Interviewer: A lone tyrosine sits among the charged side chains of this site, on a carrier domain-containing protein from Nostocales. The binder is an antibody Fv, numbered sequentially along each chain.

The target is: MSKIAFFTTYIQDEISKAIGINASELDVEMSLNYLGLDSLIAVKLRNKFRKDLELDIPAVKFLEDTNVANLAILVNDLSENADSKIKNDDEWLEGEL

The starting design is: VH: QVQLQESGPGLVKPSETLSLTCTVSGFSISGESWHWVRQAPGKGLEWLGVIKTEGAIFYNTPFTSRLTISVDTSKNQFSLKLSSVTAADTAVYYCARGPLILPEHWGQGTLVTVSS VL: EIVLTQSPDFQSVTPKEKVTITCRASQSVSSSLHWYQQKPDQSPKLLIKHASTLLSGIPSRFSGSGSGTDFTLTINSLEAEDAATYYCQQGINMPLTFGQGTKLEIK

Modelled complex:
């Protein structure tokens, strides 16, 4: 499984769960603007990326005009950059966007 | 204190299904990632797969047709089933908790021997 | 799949000496390279995550370095209890893979 395919599957699954639909119903090319993600969901997704992948993705990236496929590319690019790695303590301020 | 304990039959006949359970104590299994890793006697570590509770499952490529990992949240357990086993599947099997990409905390392991 | 090659496979070492173990990845893993210690008849124990971050409770004589494809685990002033097999593991790409291991024995 390629890195992009891995991230696409992960992101599709997590967004689907966050909005309450089956992953099979979320087209990876569909604009997330149609899905009604809000800032609370965006923070939740950021925290899941920190926990599951130990990657720090700014929560605002989930609120921009994007889709699962493009997020997978972004996450893959950030995974190649050491500066995006989560801090050792895994402690983050809850209100951070 | 979080503990992981593997359990299951220590002897499995060839062509049958190897079935193991990892019991988690001191910590909820919900919302976590759970790995299986094995080690043949005198050999290195081989990652088998990971499951995020009520989420994605990823299997190592050679095992995609034979391996099933599942979670039972009511029992705070996760399980491994490996079908059509041969002597090559003889190993110590470990369960582990951590991020999807990093098995951090390991059980003590259980030896499974595949033999007639 | 990313292959991790460790060097050496085996090393017999004298207490108090500095020990260096290397791990080479077949492609860049950035800093997603982790080190485990496995003593005889025990489960693996995570020592270092993300190339250089020591886990709580791990003696400071252990250190890790590297990025990209070449990584090093260093034990400054080896102690007898450090006799074990050491594994590197990459977490940048599925499937997760381990190096073949480096066994350290005390002379």
């Amino acid at each position: 499984m390629s890195k992009i395919a891995f991230f696409t599957t992960y992101i599709q699954d997590e967004i689907s769960k966050a909005i309450g639909i089956n992953a099979s119903e979320l087209d990876v090319e569909m604009s997330l603007n149609y899905l009604g993600l809000d800032s609370l969901i965006a923070v939740k997704l950021r925290n899941k990326f920190r926990k599951d992948l130990e990657l720090d993705i700014p929560a605002v990236k989930f609120l921009e005009d994007t889709n699962v496929a493009n997020l997978a590319i972004l996450v893959n690019d950030l995974s190649e950059n050491a500066d995006s790695k989560i801090k050792n303590d895994d402690e983050w301020l809850e209100g951070e966007l | 204190q979080v503990q992981l304990q593997e359990s299951g039959p220590g002897l499995v006949k060839p062509s049958e299904t190897l079935s193991l359970t990892c019991t988690v104590s001191g910590f909820s299994i919900s919302g976590e990632s759970w790995h299986w890793v094995r080690q043949a006697p005198g050999k290195g570590l081989e990652w088998l797969g990971v499951i995020k509770t009520e989420g994605a499952i990823f299997y190592n490529t050679p095992f995609t047709s034979r391996l099933t990992i599942s979670v039972d949240t009511s029992k705070n357990q996760f399980s491994l089933k490996l079908s059509s086993v041969t002597a090559a599947d003889t190993a110590v099997y470990y369960c582990a908790r951590g991020p999807l990409i990093l098995p951090e905390h390991w059980g003590q392991g259980t030896l499974v021997t595949v033999s007639s | 799949e990313i292959v991790l090659t460790q060097s050496p496979d085996f090393q017999s070492v004298t207490p108090k000496e500095k020990v260096t173990i290397t791990c080479r990845a077949s492609q860049s893993v950035s800093s997603s390279l982790h080190w485990y210690q496995q003593k005889p008849d025990q489960s693996p124990k995570l020592l270092i995550k993300h190339a250089s971050t020591l886990l709580s409770g791990i003696p400071s004589r252990f250190s890790g370095s590297g990025s990209g494809t070449d990584f090093t685990l260093t034990i400054n002033s080896l102690e007898a209890e450090d006799a074990a097999t050491y594994y590197c593991q990459q977490g940048i790409n599925m499937p997760l893979t381990f190096g073949q291991g480096t066994k350290l024995e005390i002379k």

How should we read the variants?

Designer: Every structure and outcome here is a prediction, and none rests on measured binding. Binder residues are marked heavy or light, and all others belong to the target. Each variant is compared with the parent sequence, the best design up to that point.

Interviewer: What comes of heavy A56->I / light S32->W?

Designer: The start has no reliable pose, so its contacts are unknown. The pair brings a large predicted gain and becomes the parent sequence. Heavy I56, in CDR-H2, rests against Y10 and D13. Light W32, in CDR-L1, covers L53, E54, L55 and S79 and hydrogen-bonds to the S79 backbone. Both plausibly bury more surface, but their contributions cannot be separated.

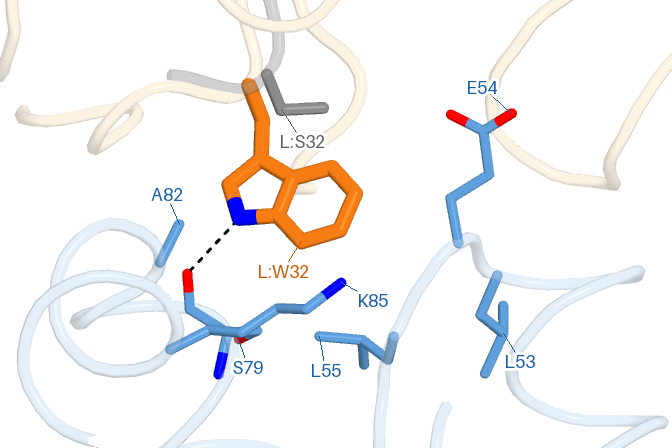
Light S32->W beside target L53, E54, L55 and S79, with the old side chain gray, the new one orange and target residues blue. Dashes in these pictures mark polar contacts in a single prediction; the text counts only contacts that most of the models share.

Interviewer: Heavy G55 only grazes D13 and K17. What about heavy G55->R / light W32->L, which also replaces that tryptophan?

Designer: Predicted binding is sharply reduced. The arginine pairs with D13, but the leucine reaches only E54 and K85. The pose shifts, and salt bridges to K51 and E14 disappear. Either substitution could be responsible.

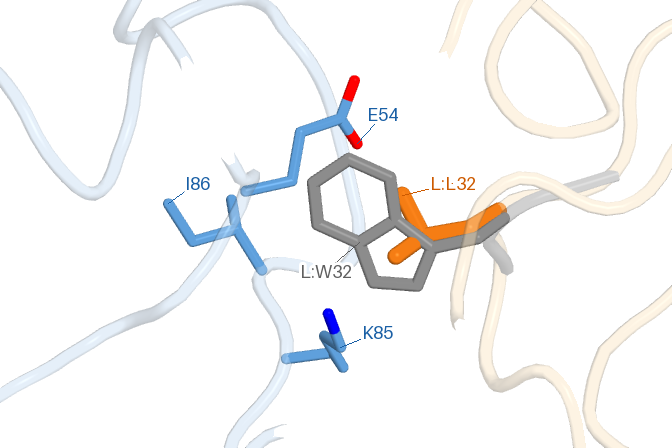
Light W32->L near target E54 and K85, with the old binder laid onto the new pose.

Interviewer: And heavy G55->W / heavy I56->N, changing that glycine and the isoleucine on Y10 and D13?

Designer: That is a predicted loss. The tryptophan reaches D13, A23 and S24, and the asparagine hydrogen-bonds to D13, but the heavy E54 backbone loses its bond to K17. A disturbed loop or poorer nonpolar cover for Y10 might explain it.

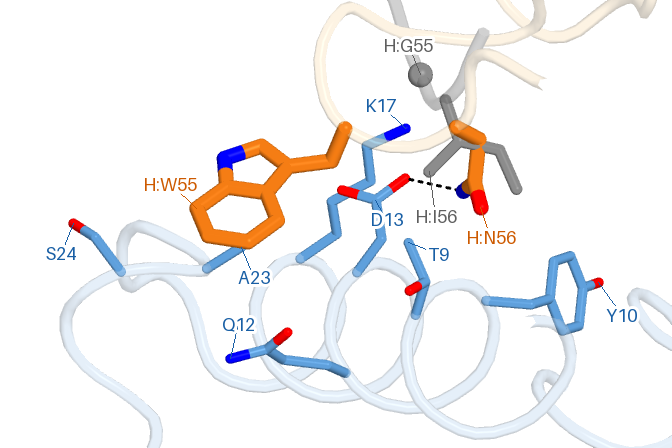
Heavy G55->W / heavy I56->N with target Y10, D13, K17, A23 and S24.

Interviewer: In CDR-H3, heavy L100 touches Y10, D52 and L53 and shares a backbone hydrogen bond with D52. How does heavy L100->Y fare?

Designer: It gives a large predicted loss. Tyrosine keeps those contacts and adds F6, so the contacts hardly explain the result. The ring may be too bulky for this space between helices.

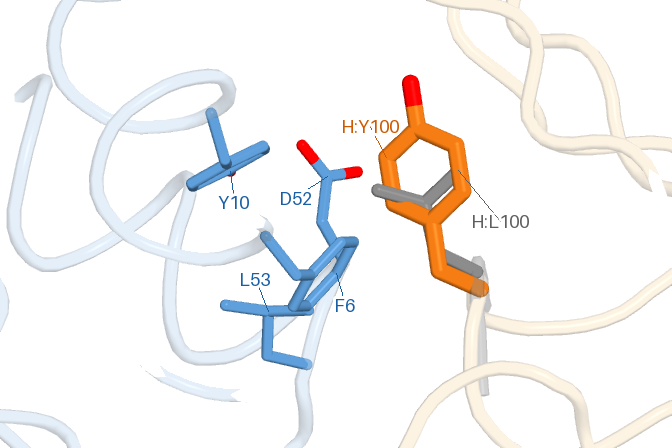
Heavy L100->Y among target F6, Y10, D52 and L53.

Interviewer: Light I92, in CDR-L3, leans on K3. What does light I92->Y do?

Designer: Predicted binding is improved, and the substitution is carried forward. Tyrosine retains K3 while touching and hydrogen-bonding to E80. A ring with a polar tip probably suits these charged neighbours, enough to outweigh a few contacts lost elsewhere.

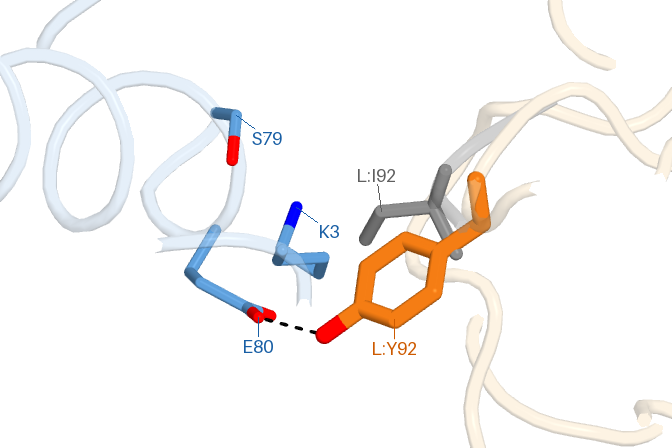
Light I92->Y with target K3, S79 and E80.

Interviewer: Back at the glycine near D13 and K17 and the isoleucine on Y10 and D13, what about heavy G55->R / heavy I56->Y?

Designer: The predicted loss is large. Arginine forms a salt bridge with D13, and tyrosine hydrogen-bonds to E14 and the Y10 backbone. Those contacts look favorable, but the pose shifts, perhaps because the larger pair fits the original arrangement poorly.

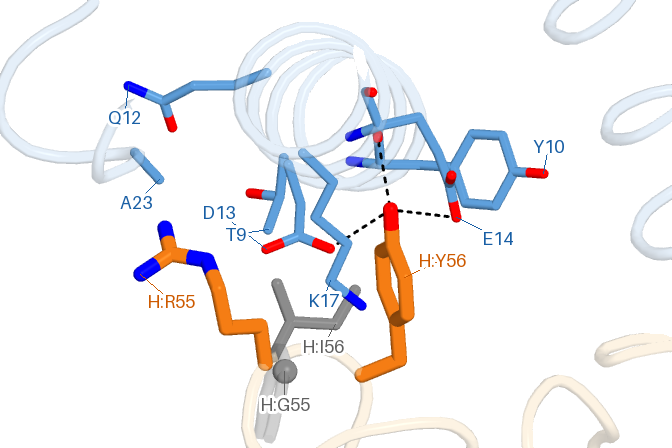
Heavy G55->R / heavy I56->Y near target Y10, D13, E14 and K17.

Interviewer: Heavy P99, in CDR-H3, lies against D52 and E54. What follows from heavy P99->H?

Designer: Predicted binding is greatly reduced. Histidine hydrogen-bonds to E54 and the K51 backbone but leaves D52. Proline restricts the backbone, so it may hold a loop shape that matters more than the added bonds.

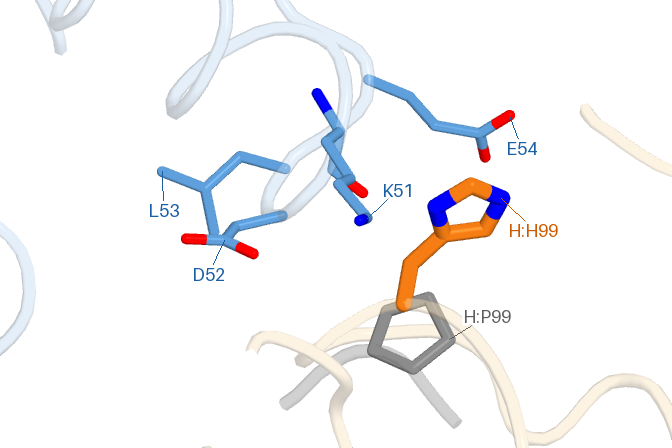
Heavy P99->H beside target K51, D52 and E54.

Interviewer: Heavy F58 in CDR-H2 contacts M1 and F6, while light S30 in CDR-L1 skims S79 and E80. How does heavy F58->Y / light S30->K compare?

Designer: It comes out as a predicted loss. The tyrosine keeps the same partners and the lysine settles against E80 without a salt bridge. Nothing in those contacts clearly accounts for it.

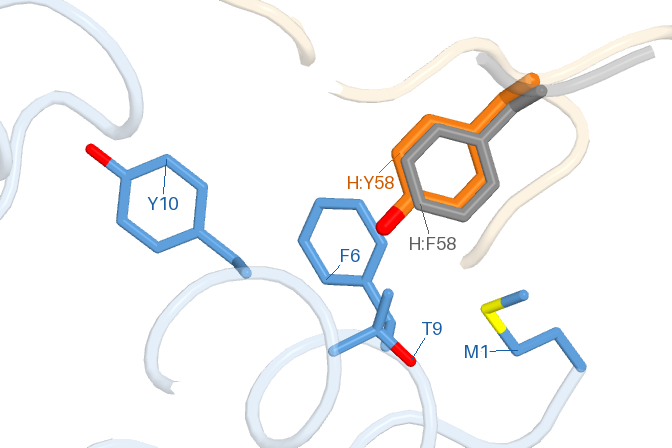
Heavy F58->Y with target M1, F6, T9 and Y10.

Interviewer: What happens with heavy L100->I, at the leucine on Y10, D52 and L53?

Designer: Predicted binding is essentially unchanged, so the parent sequence keeps leucine. Isoleucine preserves those contacts and the backbone bond, and also reaches F6. An aliphatic side chain of the same size apparently serves about equally well.

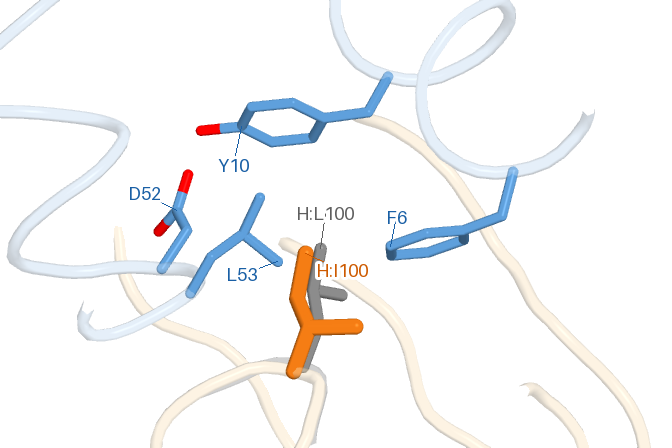
Heavy L100->I among target F6, Y10, D52 and L53.

Interviewer: Further along CDR-H3, heavy L102 scarcely meets E54. What about heavy L102->R?

Designer: This is a predicted gain, and it joins the parent sequence. Arginine forms a salt bridge with target E54, replacing one from light K49. Heavy I101 now touches E54 too, and light W32 reaches K85. A long, positive side chain seems better matched to this acidic spot.

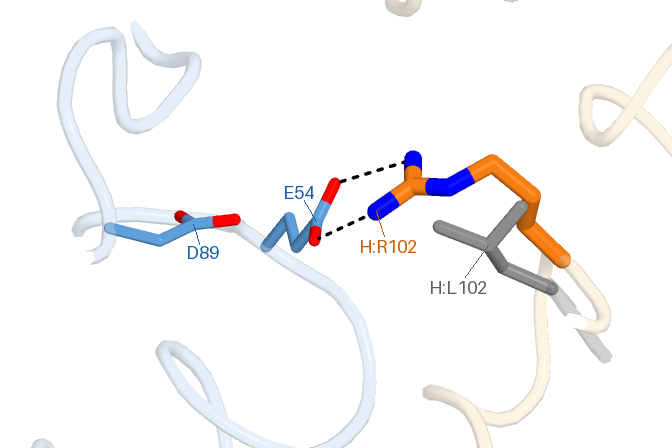
Heavy L102->R with target E54 and D89.

Interviewer: Light W32 now spans E54, L55, S79 and K85. What is the effect of light W32->K?

Designer: Predicted binding is reduced. Lysine only brushes E54, L55 and S79, and the bond to the S79 backbone is gone. A flexible charged chain probably cannot replace the broad indole, even with a glutamate nearby.

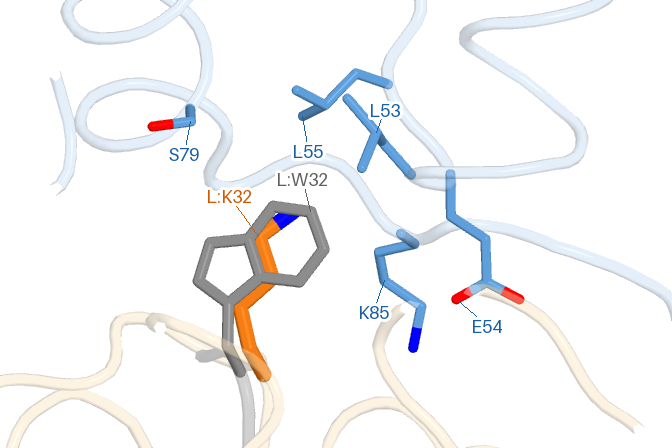
Light W32->K near target E54, L55, S79 and K85.

Interviewer: The binder's own heavy E54, in CDR-H2, bonds to K17 through its backbone. And heavy E54->N?

Designer: A predicted loss follows. Asparagine keeps that bond, lies against K17 and hydrogen-bonds to E14, so the contacts offer no clear cause. Removing a negative charge near the target's K17 and K48 may be the cost.

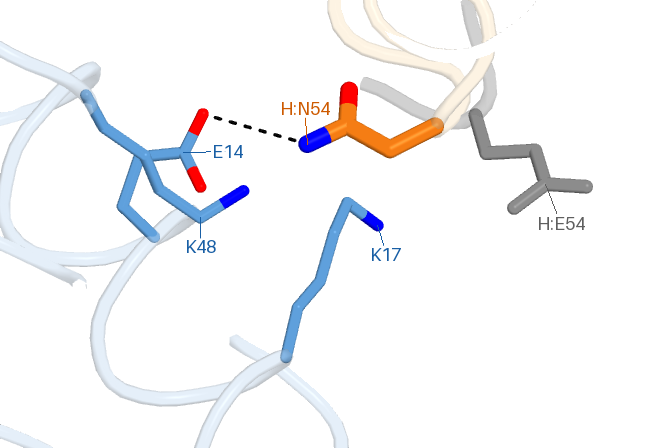
Heavy E54->N with target E14, K17 and K48.

Interviewer: Heavy I56 sits on Y10 and D13, and light Y92 on K3 and E80. Where does heavy I56->Y / light Y92->H land?

Designer: Its predicted binding is reduced. Histidine hydrogen-bonds to both K3 and E80, while the new tyrosine trades Y10 and D13 for T9. That lost packing is a plausible cause, though the pair does not isolate it.

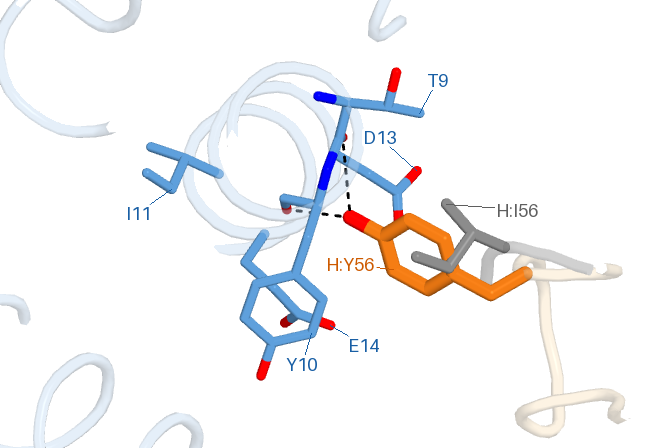
Heavy I56->Y beside target T9, Y10 and D13.

Interviewer: What does heavy F58->Y do alone, at the ring touching M1 and F6?

Designer: It leaves predicted binding about the same, and phenylalanine stays. Both contacts persist, so the hydroxyl seems tolerated. This points to light S30->K as the source of the earlier paired loss, although the parent sequence has changed since then.

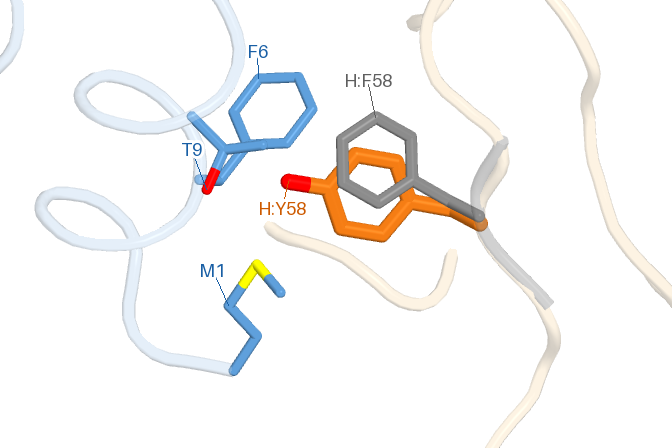
Heavy F58->Y with target M1, F6 and T9.

Interviewer: Take light S30->L / light W32->Q. The serine lies at the fringe of S79, E80 and K85, and the tryptophan covers E54, L55, S79 and K85.

Designer: Together they produce a predicted loss. Leucine meets E80, but glutamine finds no lasting contact. Losing the indole is the likely reason, in line with the lysine variant at light position 32.

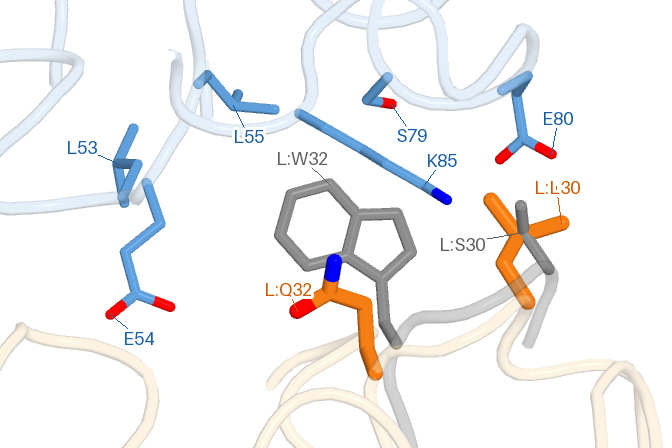
Light S30->L / light W32->Q near target E54, L55, S79, E80 and K85.

Interviewer: How about heavy P99->K, putting a positive charge where proline touches D52 and E54?

Designer: The result is a large predicted loss. Lysine keeps E54 and forms a salt bridge with D89, but gives up D52. As with histidine, a new polar bond seems a poor exchange for proline's shape.

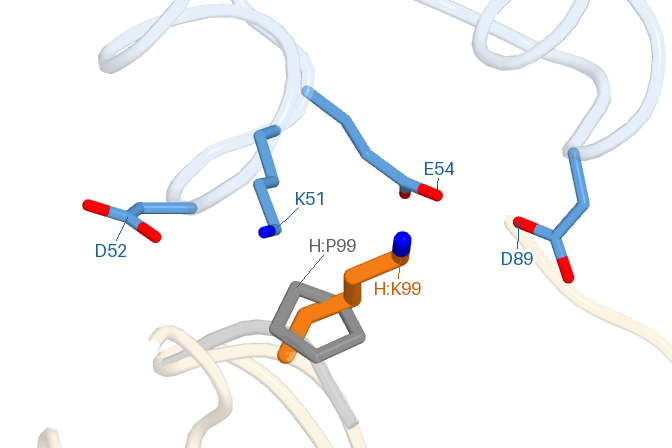
Heavy P99->K with target D52, E54 and D89.

Interviewer: Heavy K52, in CDR-H2, forms salt bridges with E14 and D52, though it lies near the positive K17 and K48. What does heavy K52->Y give?

Designer: Predicted binding is strongly reduced. Tyrosine touches and hydrogen-bonds to K48, but both salt bridges vanish, along with the heavy E54 backbone bond to K17. The lysine's attractions probably outweigh the nearby repulsion.

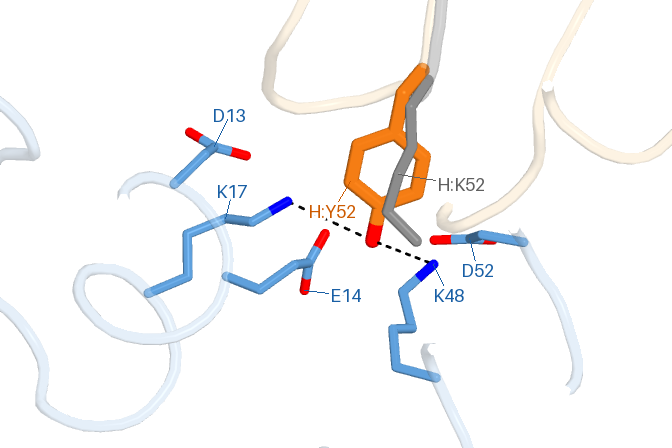
Heavy K52->Y among target E14, K17, K48 and D52.

Interviewer: And heavy P99->D / light S31->W, changing the proline on D52 and E54 and a CDR-L1 serine on K85?

Designer: They bring a large predicted loss. Aspartate places its charge near target E54. The new tryptophan reaches L55, A82 and K85 and bonds to the S79 backbone, while light W32 loses E54 and K85. Repulsion, altered loop shape and competing tryptophans could all contribute.

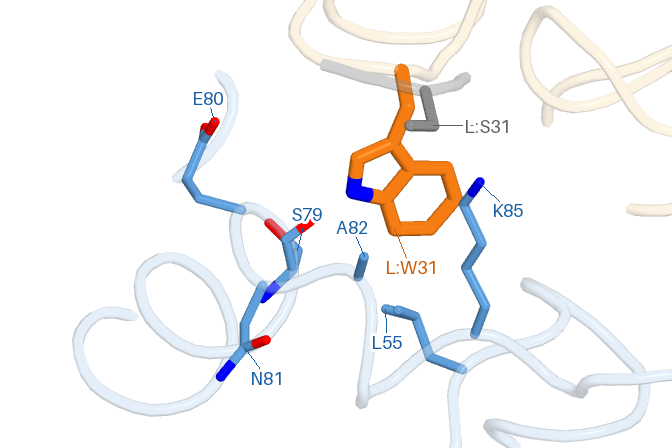
Light S31->W with target L55, S79, A82 and K85.

Interviewer: Which design ranks best overall?

Designer: The one carrying heavy A56->I / heavy L102->R / light S32->W / light I92->Y. It shows a large predicted gain over the start and has a confidently modelled interface.

Its sequence is: VH: QVQLQESGPGLVKPSETLSLTCTVSGFSISGESWHWVRQAPGKGLEWLGVIKTEGIIFYNTPFTSRLTISVDTSKNQFSLKLSSVTAADTAVYYCARGPLIRPEHWGQGTLVTVSS VL: EIVLTQSPDFQSVTPKEKVTITCRASQSVSSWLHWYQQKPDQSPKLLIKHASTLLSGIPSRFSGSGSGTDFTLTINSLEAEDAATYYCQQGYNMPLTFGQGTKLEIK

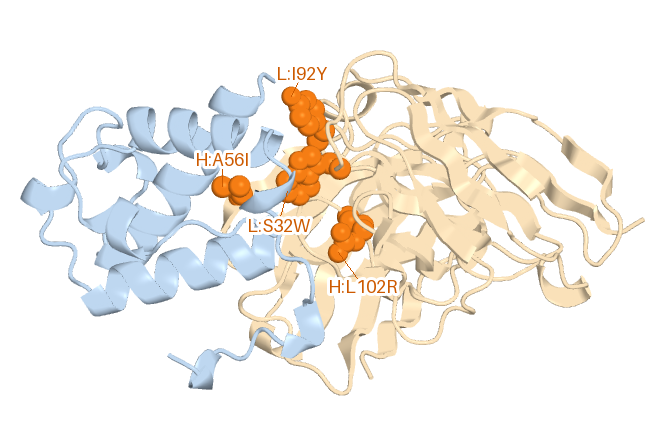
The whole final complex, with the target pale blue, the binder pale orange and the side chains that differ from the start as orange spheres.

Interviewer: What does this target want from a binder?

Designer: The predictions favor well-placed positive charges, with heavy K52 bridging E14 and D52 and heavy R102 meeting E54. Around Y10 they favor medium aliphatic side chains: isoleucine at heavy 56, judged only in paired substitutions, and leucine or isoleucine at heavy 100. Aromatics suit the surrounding patches, with light W32 over L55 and S79, light Y92 between K3 and E80, and phenylalanine or tyrosine at heavy 58 against F6.

They also favor keeping proline at heavy 99 and glutamate at heavy 54. Glycine is the safer choice at heavy 55, although its replacements never appear alone. The changes to avoid are tyrosine at heavy 52 or 100, removing the indole at light 32, and trading that proline for an extra polar bond.